Mutations in a nanobody designed against a Rotaria sordida calponin-homology domain protein

The starting design is a 119-residue nanobody directed at a calponin-homology (CH) domain-containing protein from Rotaria sordida. All structures and effects described here come from computational prediction, not from measurement.

Target: MAQLGPSYGSLLANQRKIAAKRDPNLDREVQEWIEAIIGEKFPDIPYEDAIKDGVILCKLMNKLQPNAIPKYATSGGSFKLRENISLFQNAARDYGIAEAELFQSIDLFEKRNIPQVTRCLFAVAREARKHKFNGPLLASTMSQANTRESVGGK

Starting nanobody: QVQLAETGGGLVQPGGARTLSCAASESIPVPVAMGWYRQAPGKPRELVAEITSRGETYYGDSLKGRFTISRDNAANTVNLQMNNLAPEDTALYYCNAAYSAGRGFKDYWGQGTQVTVSS

Backbone model:
Amino acid sequence: MAQLGPSYGSLLANQRKIAAKRDPNLDREVQEWIEAIIGEKFPDIPYEDAIKDGVILCKLMNKLQPNAIPKYATSGGSFKLRENISLFQNAARDYGIAEAELFQSIDLFEKRNIPQVTRCLFAVAREARKHKFNGPLLASTMSQANTRESVGGK
Amino acid sequence: QVQLAETGGGLVQPGGARTLSCAASESIPVPVAMGWYRQAPGKPRELVAEITSRGETYYGDSLKGRFTISRDNAANTVNLQMNNLAPEDTALYYCNAAYSAGRGFKDYWGQGTQVTVSS
């Protein structure tokens, strides 16, 4: 176990690359869309912390598809709240989100890749348009119009 | 395949103290969270304490002031210091370790260690 020094260094280098891809404007745009759908403002803490326990994300999916997540935790230890992240991803998959657009649980729970989490939420918004969701739509159709299928960009 | 080795249970007098310890097998990466749950006869299992790899702690509602969780990531070990024990703390205490598993988490549970506070 003590021989994980090189993986710690590689982890830090990867985290810096991921942080450089973070776009606060995209985070804010998706946050405002989610707030409009669930009828609640995010708590006054950083975006990634507000969605970390999965509660807001579960509320989102239930608005997009009633009863998509019949039961999820709103309080309790991290075990119950971590299950919310899995429930969200299962609901998103059932809603039509491709595996490539989902995120790893650790991306959100340990904030290792917030850009991927935000990309997933944009994918959910695009899917809502396909479902003809009768409610607020994400204003940025630019992400759909400007999406270039990434080659190596991931 | 992850094994959780729980130690520290047993009989204790009211007002006494105990330290529970749980170690995950050495062949497994650092869990994202480790913690303790307990179950008394005829009652549901409840959260006692959890600590994440980032050091964030969570405690059950009535336990926060008497119990302290700590973690040694290098040894994949979590410890629960229990002070001022009372008969209502008598329970089977289960260790839990959570690992990242793709889009979700995988949780492992120990077999439990009994703590009995004699009245």
């Amino acid at each position: 176990m003590a021989q994980l020094g090189p993986s710690y260094g590689s982890l830090l280098a990867n985290q810096r690359k991921i942080a450089a891809k973070r776009d606060p404007n995209l985070d804010r745009e998706v946050q405002e869309w989610i707030e409009a759908i669930i009828g609640e403002k995010f708590p006054d803490i950083p975006y990634e912390d507000a969605i970390k326990d999965g509660v807001i994300l579960c509320k989102l999916m239930n608005k997009l598809q009633p009863n998509a997540i019949p039961k999820y935790a709103t309080s309790g230890g991290s075990f119950k709240l971590r299950e919310n992240i899995s429930l969200f991803q299962n609901a998103a998959r059932d809603y039509g989100i491709a595996e490539a657009e989902l995120f790893q649980s650790i991306d959100l729970f340990e904030k290792r890749n917030i850009p991927q989490v935000t990309r997933c939420l944009f994918a959910v918004a695009r899917e809502a348009r396909k479902h003809k969701f009768n409610g607020p739509l994400l204003a940025s159709t630019m992400s759909q119009a400007n999406t270039r299928e990434s080659v190596g960009g991931k | 395949q992850v094994q959780l080795a729980e130690t520290g249970g047993g009989l204790v007098q009211p007002g006494g103290a105990r330290t529970l310890s749980c170690a995950a097998s050495e062949s497994i990466p650092v869990p994202v969270a480790m913690g303790w749950y307990r179950q008394a006869p005829g009652k549901p299992r409840e959260l006692v304490a959890e600590i994440t790899s980032r050091g964030e702690t969570y405690y059950g509602d009535s336990l926060k002031g008497r119990f302290t969780i700590s973690r040694d990531n290098a040894a994949n070990t979590v410890n629960l210091q229990m002070n001022n024990l009372a008969p209502e703390d008598t329970a089977l205490y289960y260790c839990n370790a959570a690992y990242s598993a793709g889009r979700g988490f995988k949780d492992y549970w120990g077999q439990g260690t009994q703590v009995t506070v004699s009245s």

Numbering is sequential along each chain, not by an antibody scheme. The nanobody sits on a largely helical face of the target. Its CDR3 runs across target Arg82, Ile85, Gln89 and Ser105 and reaches Glu99, while CDR1 and CDR2 meet target Ser78, Phe109 and Glu110. Framework Trp109 rests on target Phe79. Each mutant is compared with its parent, the best design up to that point. Mutations always refer to the binder.

(1) Ile28Thr with Asp107Met versus the parent: the predicted binding advantage goes to the parent, which is kept. Neither residue at CDR1 position 28 makes a steady target contact. In CDR3, Met107 lies against target Phe79 as Asp107 does, but cannot form its salt bridge with target Arg82. The lost charge pair is the likelier cause, although the mutations are not tested separately.

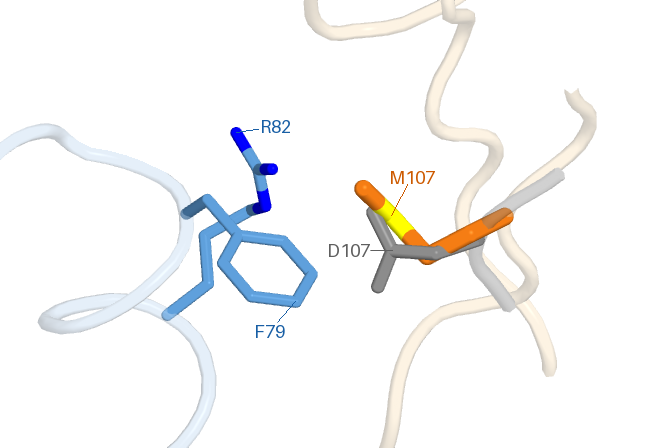
Asp107Met beside target Phe79 and Arg82, with the old side chain gray, the new one orange and target residues blue. These views use one predicted model apiece and draw its polar contacts as dashes; the discussion ignores those that don't recur across predictions.

(2) In silico, Ser53Thr with Gly104Leu should raise affinity, and this mutant becomes the parent. In CDR2, Ser53 hydrogen-bonds to target Glu110, whereas Thr53 only grazes it. In CDR3, Leu104 keeps the backbone hydrogen bond to target Ser105 and adds a side chain against target Ser86. Framework Tyr37 also gains contact with target Phe79. Added nonpolar burial could explain the gain, but neither mutation can be credited alone.

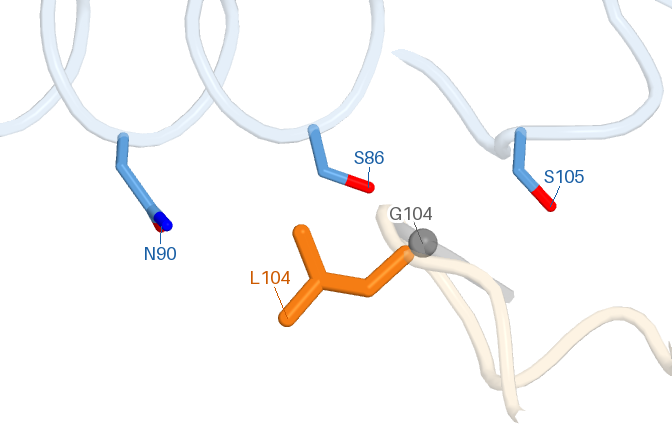
Gly104Leu with target Ser86, Asn90 and Ser105.

(3) For this binder, Phe105Leu is predicted to hinder binding severely, and the parent stands. The Phe105 ring in CDR3 nestles among target Arg82, Ile85, Ser105 and Phe109. With leucine, the complex cannot be modelled reliably. Hydrophobicity alone seems insufficient here, and the site probably needs the breadth of a flat aromatic ring.

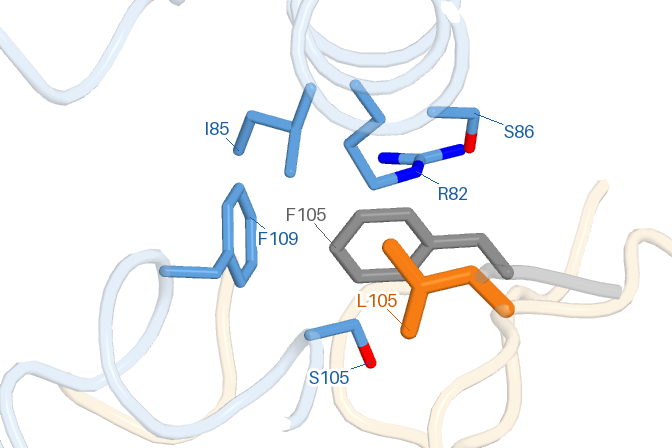
Phe105Leu overlaid on the parent pose, with target Arg82, Ile85, Ser86, Ser105 and Phe109.

(4) The binder receives Ile28Leu, and the computed outcome for binding is essentially no change, so the parent is retained. Neither isomer engages the target consistently. Elsewhere, binder Asn96 gains a hydrogen bond to target Arg82, and binder Tyr58 loses contact with target Ser78. The tie fits a conservative exchange outside the interface.

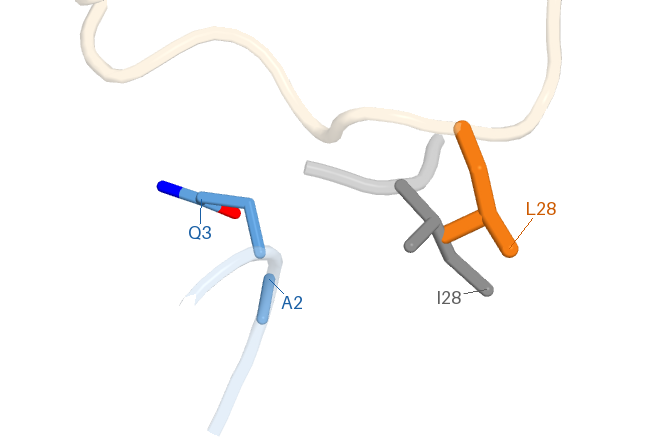
Ile28Leu with target Ala2 and Gln3.

(5) Introduced into the parent, Glu50Asn produces a large predicted loss in binding and is not kept. In the parent, CDR2 Glu50 lies against target Ser78, hydrogen-bonds to it and forms a salt bridge with target Arg82. The shorter, neutral asparagine preserves only the hydrogen bond. A new bond from binder Thr53 to target Glu110 does not compensate, suggesting that the acid's charge and reach matter.

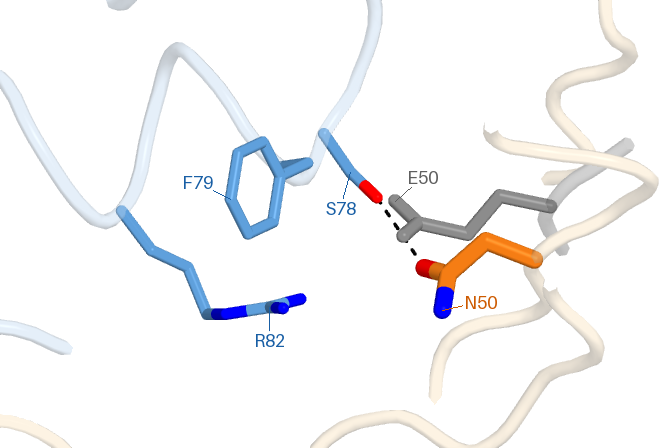
Glu50Asn with target Ser78, Phe79 and Arg82.

(6) With Tyr58Pro, the binder is expected to hold the target more firmly, and the mutation is carried forward. Tyr58 in CDR2 leans on target Ser78; proline scarcely reaches it, and binder Glu50 also stops packing there. However, binder Ala33 now meets target Phe109, Thr53 hydrogen-bonds to target Glu110, and Arg54 contacts target Lys111. The benefit appears indirect, perhaps because the smaller, rigid residue lets the neighbouring loops settle differently.

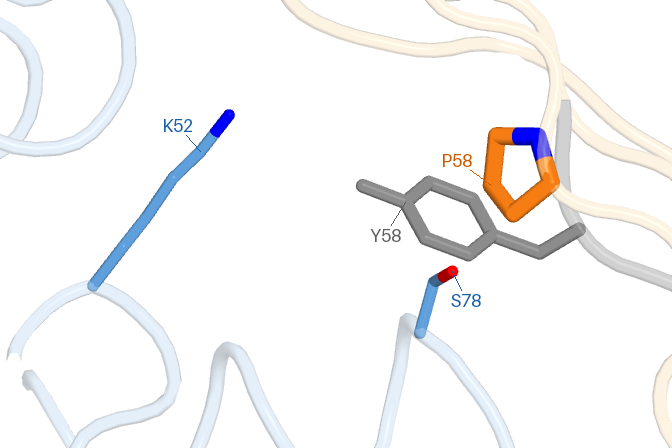
Tyr58Pro with target Lys52 and Ser78.

(7) Val32Ser versus the parent: the modelled advantage in binding lies with the parent, which remains. Val32 in CDR1 offers a nonpolar surface to target Phe109. The mutant adopts a different pose, with Ser32 beside target Phe79. The valine may therefore help fix the nanobody's orientation in a way a small polar residue cannot.

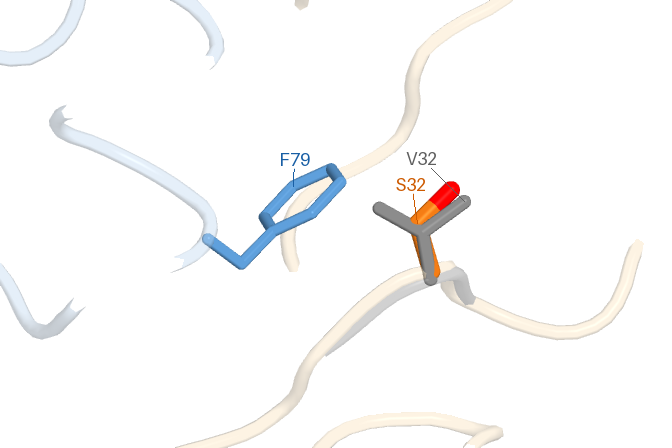
Val32Ser with target Phe79, the parent overlaid on the new pose.

(8) In silico, Ser100Lys should lower affinity sharply, and it is discarded. In the parent, CDR3 Ser100 hydrogen-bonds to target Ser105. The lysine mutant has no dependable placement on the target. A long, charged side chain probably cannot fit where the small hydroxyl sits.

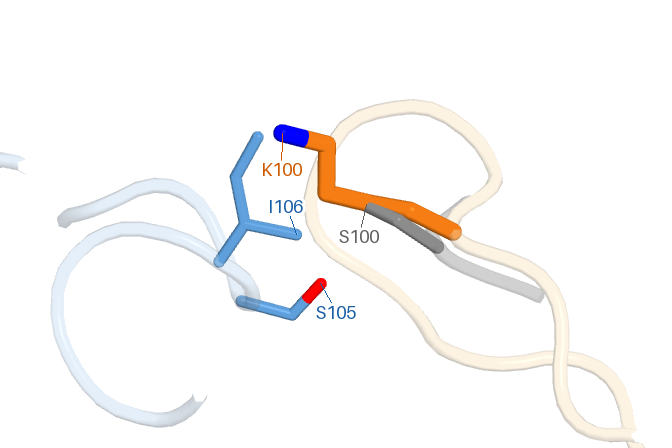
Ser100Lys overlaid on the parent pose, with target Ser105 and Ile106.

(9) For this binder, Ser100Thr greatly hinders predicted binding, leaving the parent in place. Threonine retains a hydroxyl, yet the bond to target Ser105 disappears and the pose shifts, bringing Thr100 against target Glu83. Binder Ala33 and Thr52 lose target Phe109, and framework Leu47 loses target Gly77. Together with the lysine result, this suggests that even one extra methyl group is too much.

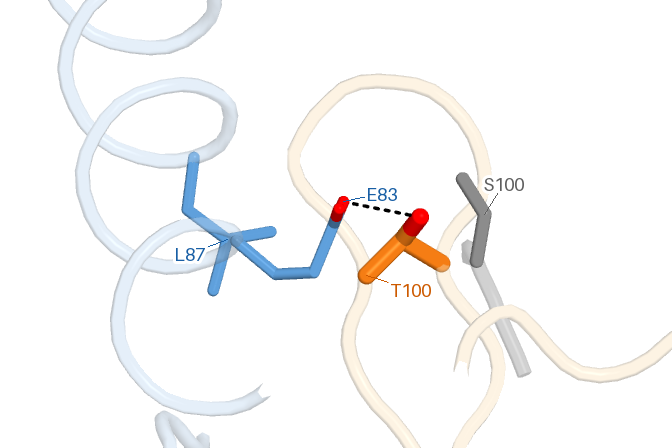
Ser100Thr with target Glu83 and Leu87, the parent overlaid on the new pose.

(10) The binder receives Glu50Arg and Arg103Ser, and the predicted outcome is a steep decline in binding; neither is kept. In the parent, Glu50 engages target Ser78 and Arg82. CDR3 Arg103 stretches along target Gln89 and Leu102 to a salt bridge with Glu99, while its backbone bonds to Gln89. No credible complex emerges for the mutant. Both salt bridges are forfeited and Arg50 would face a like charge, so either mutation could be responsible.

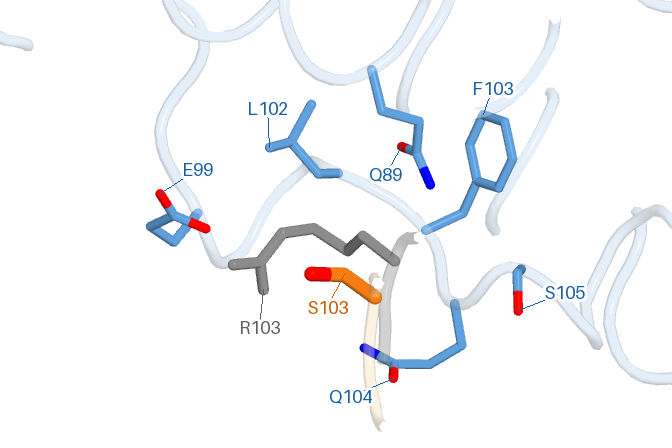
Arg103Ser overlaid on the parent pose, with target Gln89, Glu99 and Leu102 through Ser105.

(11) Introduced together, Leu104Ser and Phe105Gly produce a large loss in modelled binding, and the parent is unchanged. Leu104 covers target Ser86, while Phe105 fills the site between target Arg82, Ile85, Ser105 and Phe109. Without these side chains, the binder's placement is uncertain. Given mutant 3, losing the ring may suffice, but the serine's share is unknown.

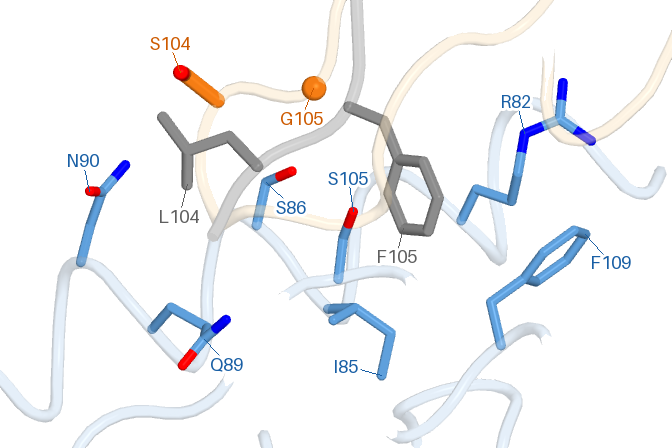
Leu104Ser and Phe105Gly overlaid on the parent pose, with target Arg82, Ile85, Ser86, Gln89, Asn90, Ser105 and Phe109.

(12) With Gly102Ser, the binder is predicted to hold the target far less firmly, so glycine stays. The Gly102 backbone in CDR3 hydrogen-bonds to target Ser105, including a main-chain pairing. The mutant sits differently, its Ser102 backbone bonding to target Asn90 instead. The close approach to Ser105 plausibly depends on glycine's flexibility or lack of a side chain.

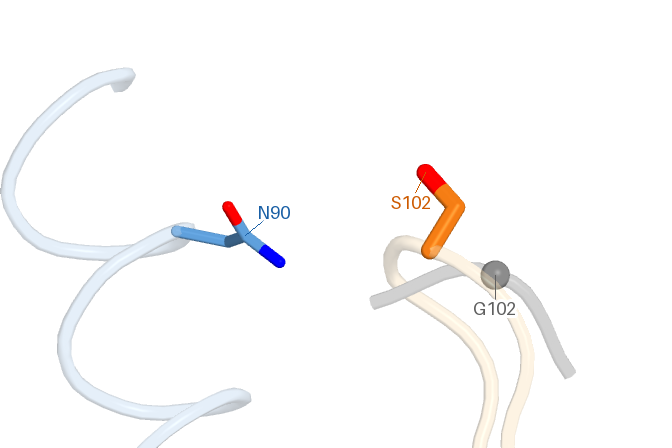
Gly102Ser with target Asn90, the parent overlaid on the new pose.

(13) Thr52Tyr versus the parent: computed binding favors the parent, which is kept. Like Thr52, the CDR2 tyrosine touches target Phe109, and it adds a hydrogen bond to target Ser78. However, binder Thr53 loses its bond to target Glu110, and Arg54 leaves target Lys111, giving up packing along with a like-charge approach. The bulky ring may displace the loop at a net cost.

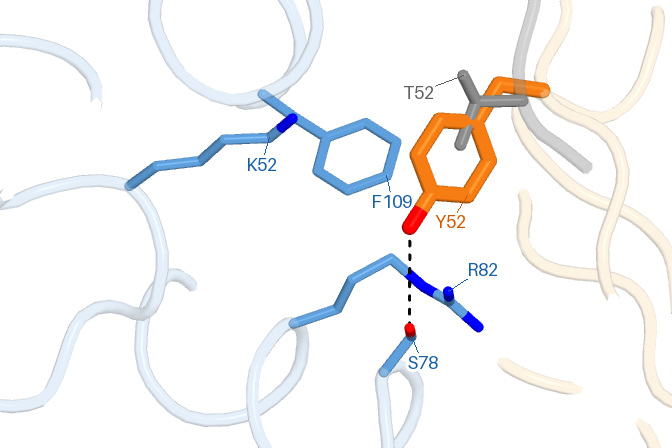
Thr52Tyr with target Lys52, Ser78, Arg82 and Phe109.

(14) In silico, Ala98Gly should raise affinity, and this mutant becomes the parent. Ala98 in CDR3 presses on target Arg82, which glycine only brushes. Binder Thr52 also loses target Phe109, and Arg54 loses its packing on target Lys111. These contacts do not explain the gain, though removing the methyl group might give Arg82 room or relax the loop.

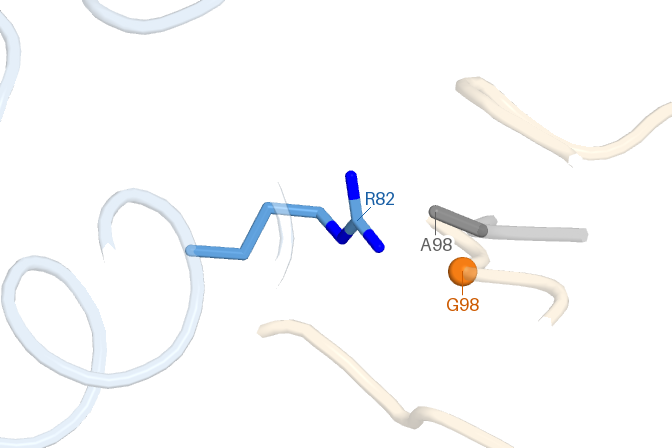
Ala98Gly with target Arg82.

(15) For this binder, Leu104Phe is expected to hinder binding, and leucine is retained. Both residues lie against target Ser86 and Asn90 and keep the backbone bond to target Ser105. The contacts thus offer no explanation; the rigid ring may simply fit this polar helix surface less well.

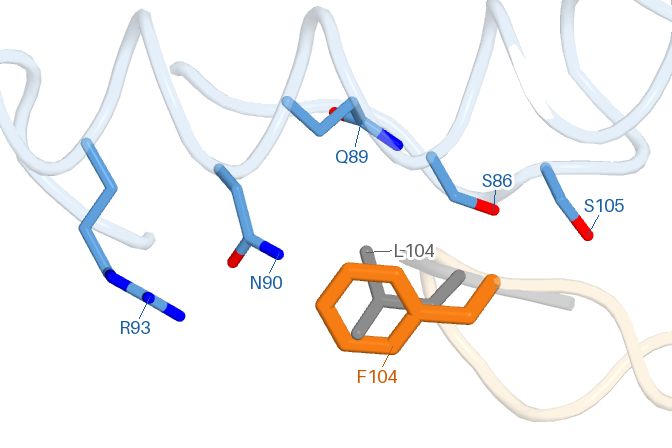
Leu104Phe with target Ser86, Gln89, Asn90, Arg93 and Ser105.

(16) The binder receives Arg103Asn, and the predicted outcome is a major decline in binding, so the parent stands. Arg103 lies along target Arg93 and Leu102 and pairs with target Glu99, despite the nearby positive charge of Arg93. The asparagine mutant yields no trustworthy pose. Like the serine in mutant 10, it lacks the length and charge that probably secure this end of CDR3.

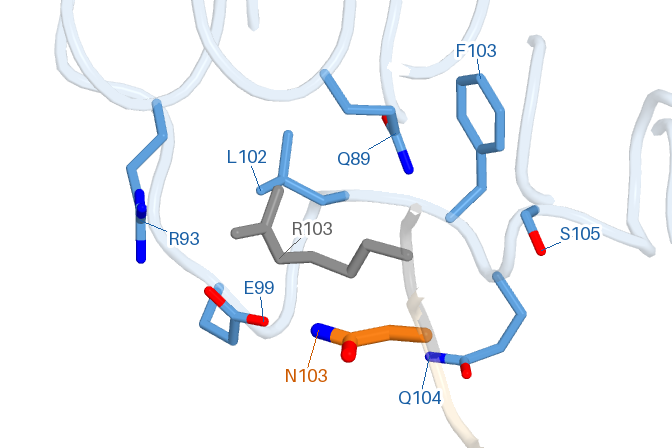
Arg103Asn overlaid on the parent pose, with target Gln89, Arg93, Glu99 and Leu102 through Ser105.

The best design overall is mutant 14, carrying Ser53Thr, Tyr58Pro, Ala98Gly and Gly104Leu. It is predicted to bind far better than the starting design, with a confidently modelled interface.

Final nanobody: QVQLAETGGGLVQPGGARTLSCAASESIPVPVAMGWYRQAPGKPRELVAEITTRGETPYGDSLKGRFTISRDNAANTVNLQMNNLAPEDTALYYCNAGYSAGRLFKDYWGQGTQVTVSS

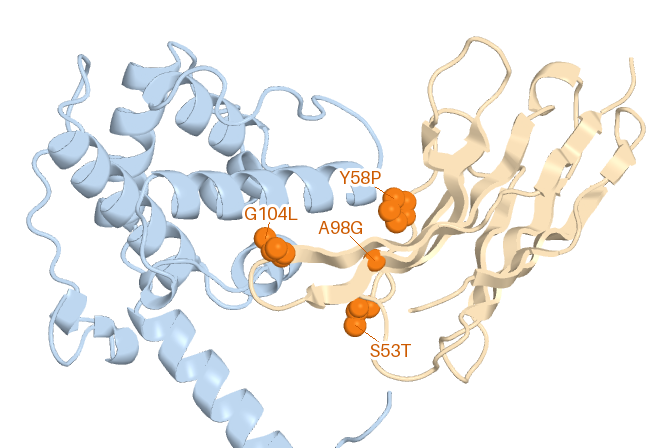
The final complex, with the target pale blue, the binder pale orange and side chains that differ from the start as orange spheres.

For this target, the predictions favor an interface carried by CDR3. They call for an aromatic Phe105 among target Arg82, Ile85 and Phe109, a long, positive Arg103 reaching target Glu99, and small Ser100 and Gly102 bonding to target Ser105. Leucine is preferred to phenylalanine at binder position 104. Acids at binder positions 50 and, less certainly, 107 suit the region around target Ser78 and Arg82, although only Asp107 retains its salt bridge in the final model. Nonpolar Val32 covers target Phe109, framework Tyr37 and Trp109 cover target Phe79, and proline at 58 and glycine at 98 are favored despite making little contact. The predictions argue against enlarging binder positions 52, 100 or 102, shrinking 103 or 105, placing a small polar residue at 32, or removing the acids.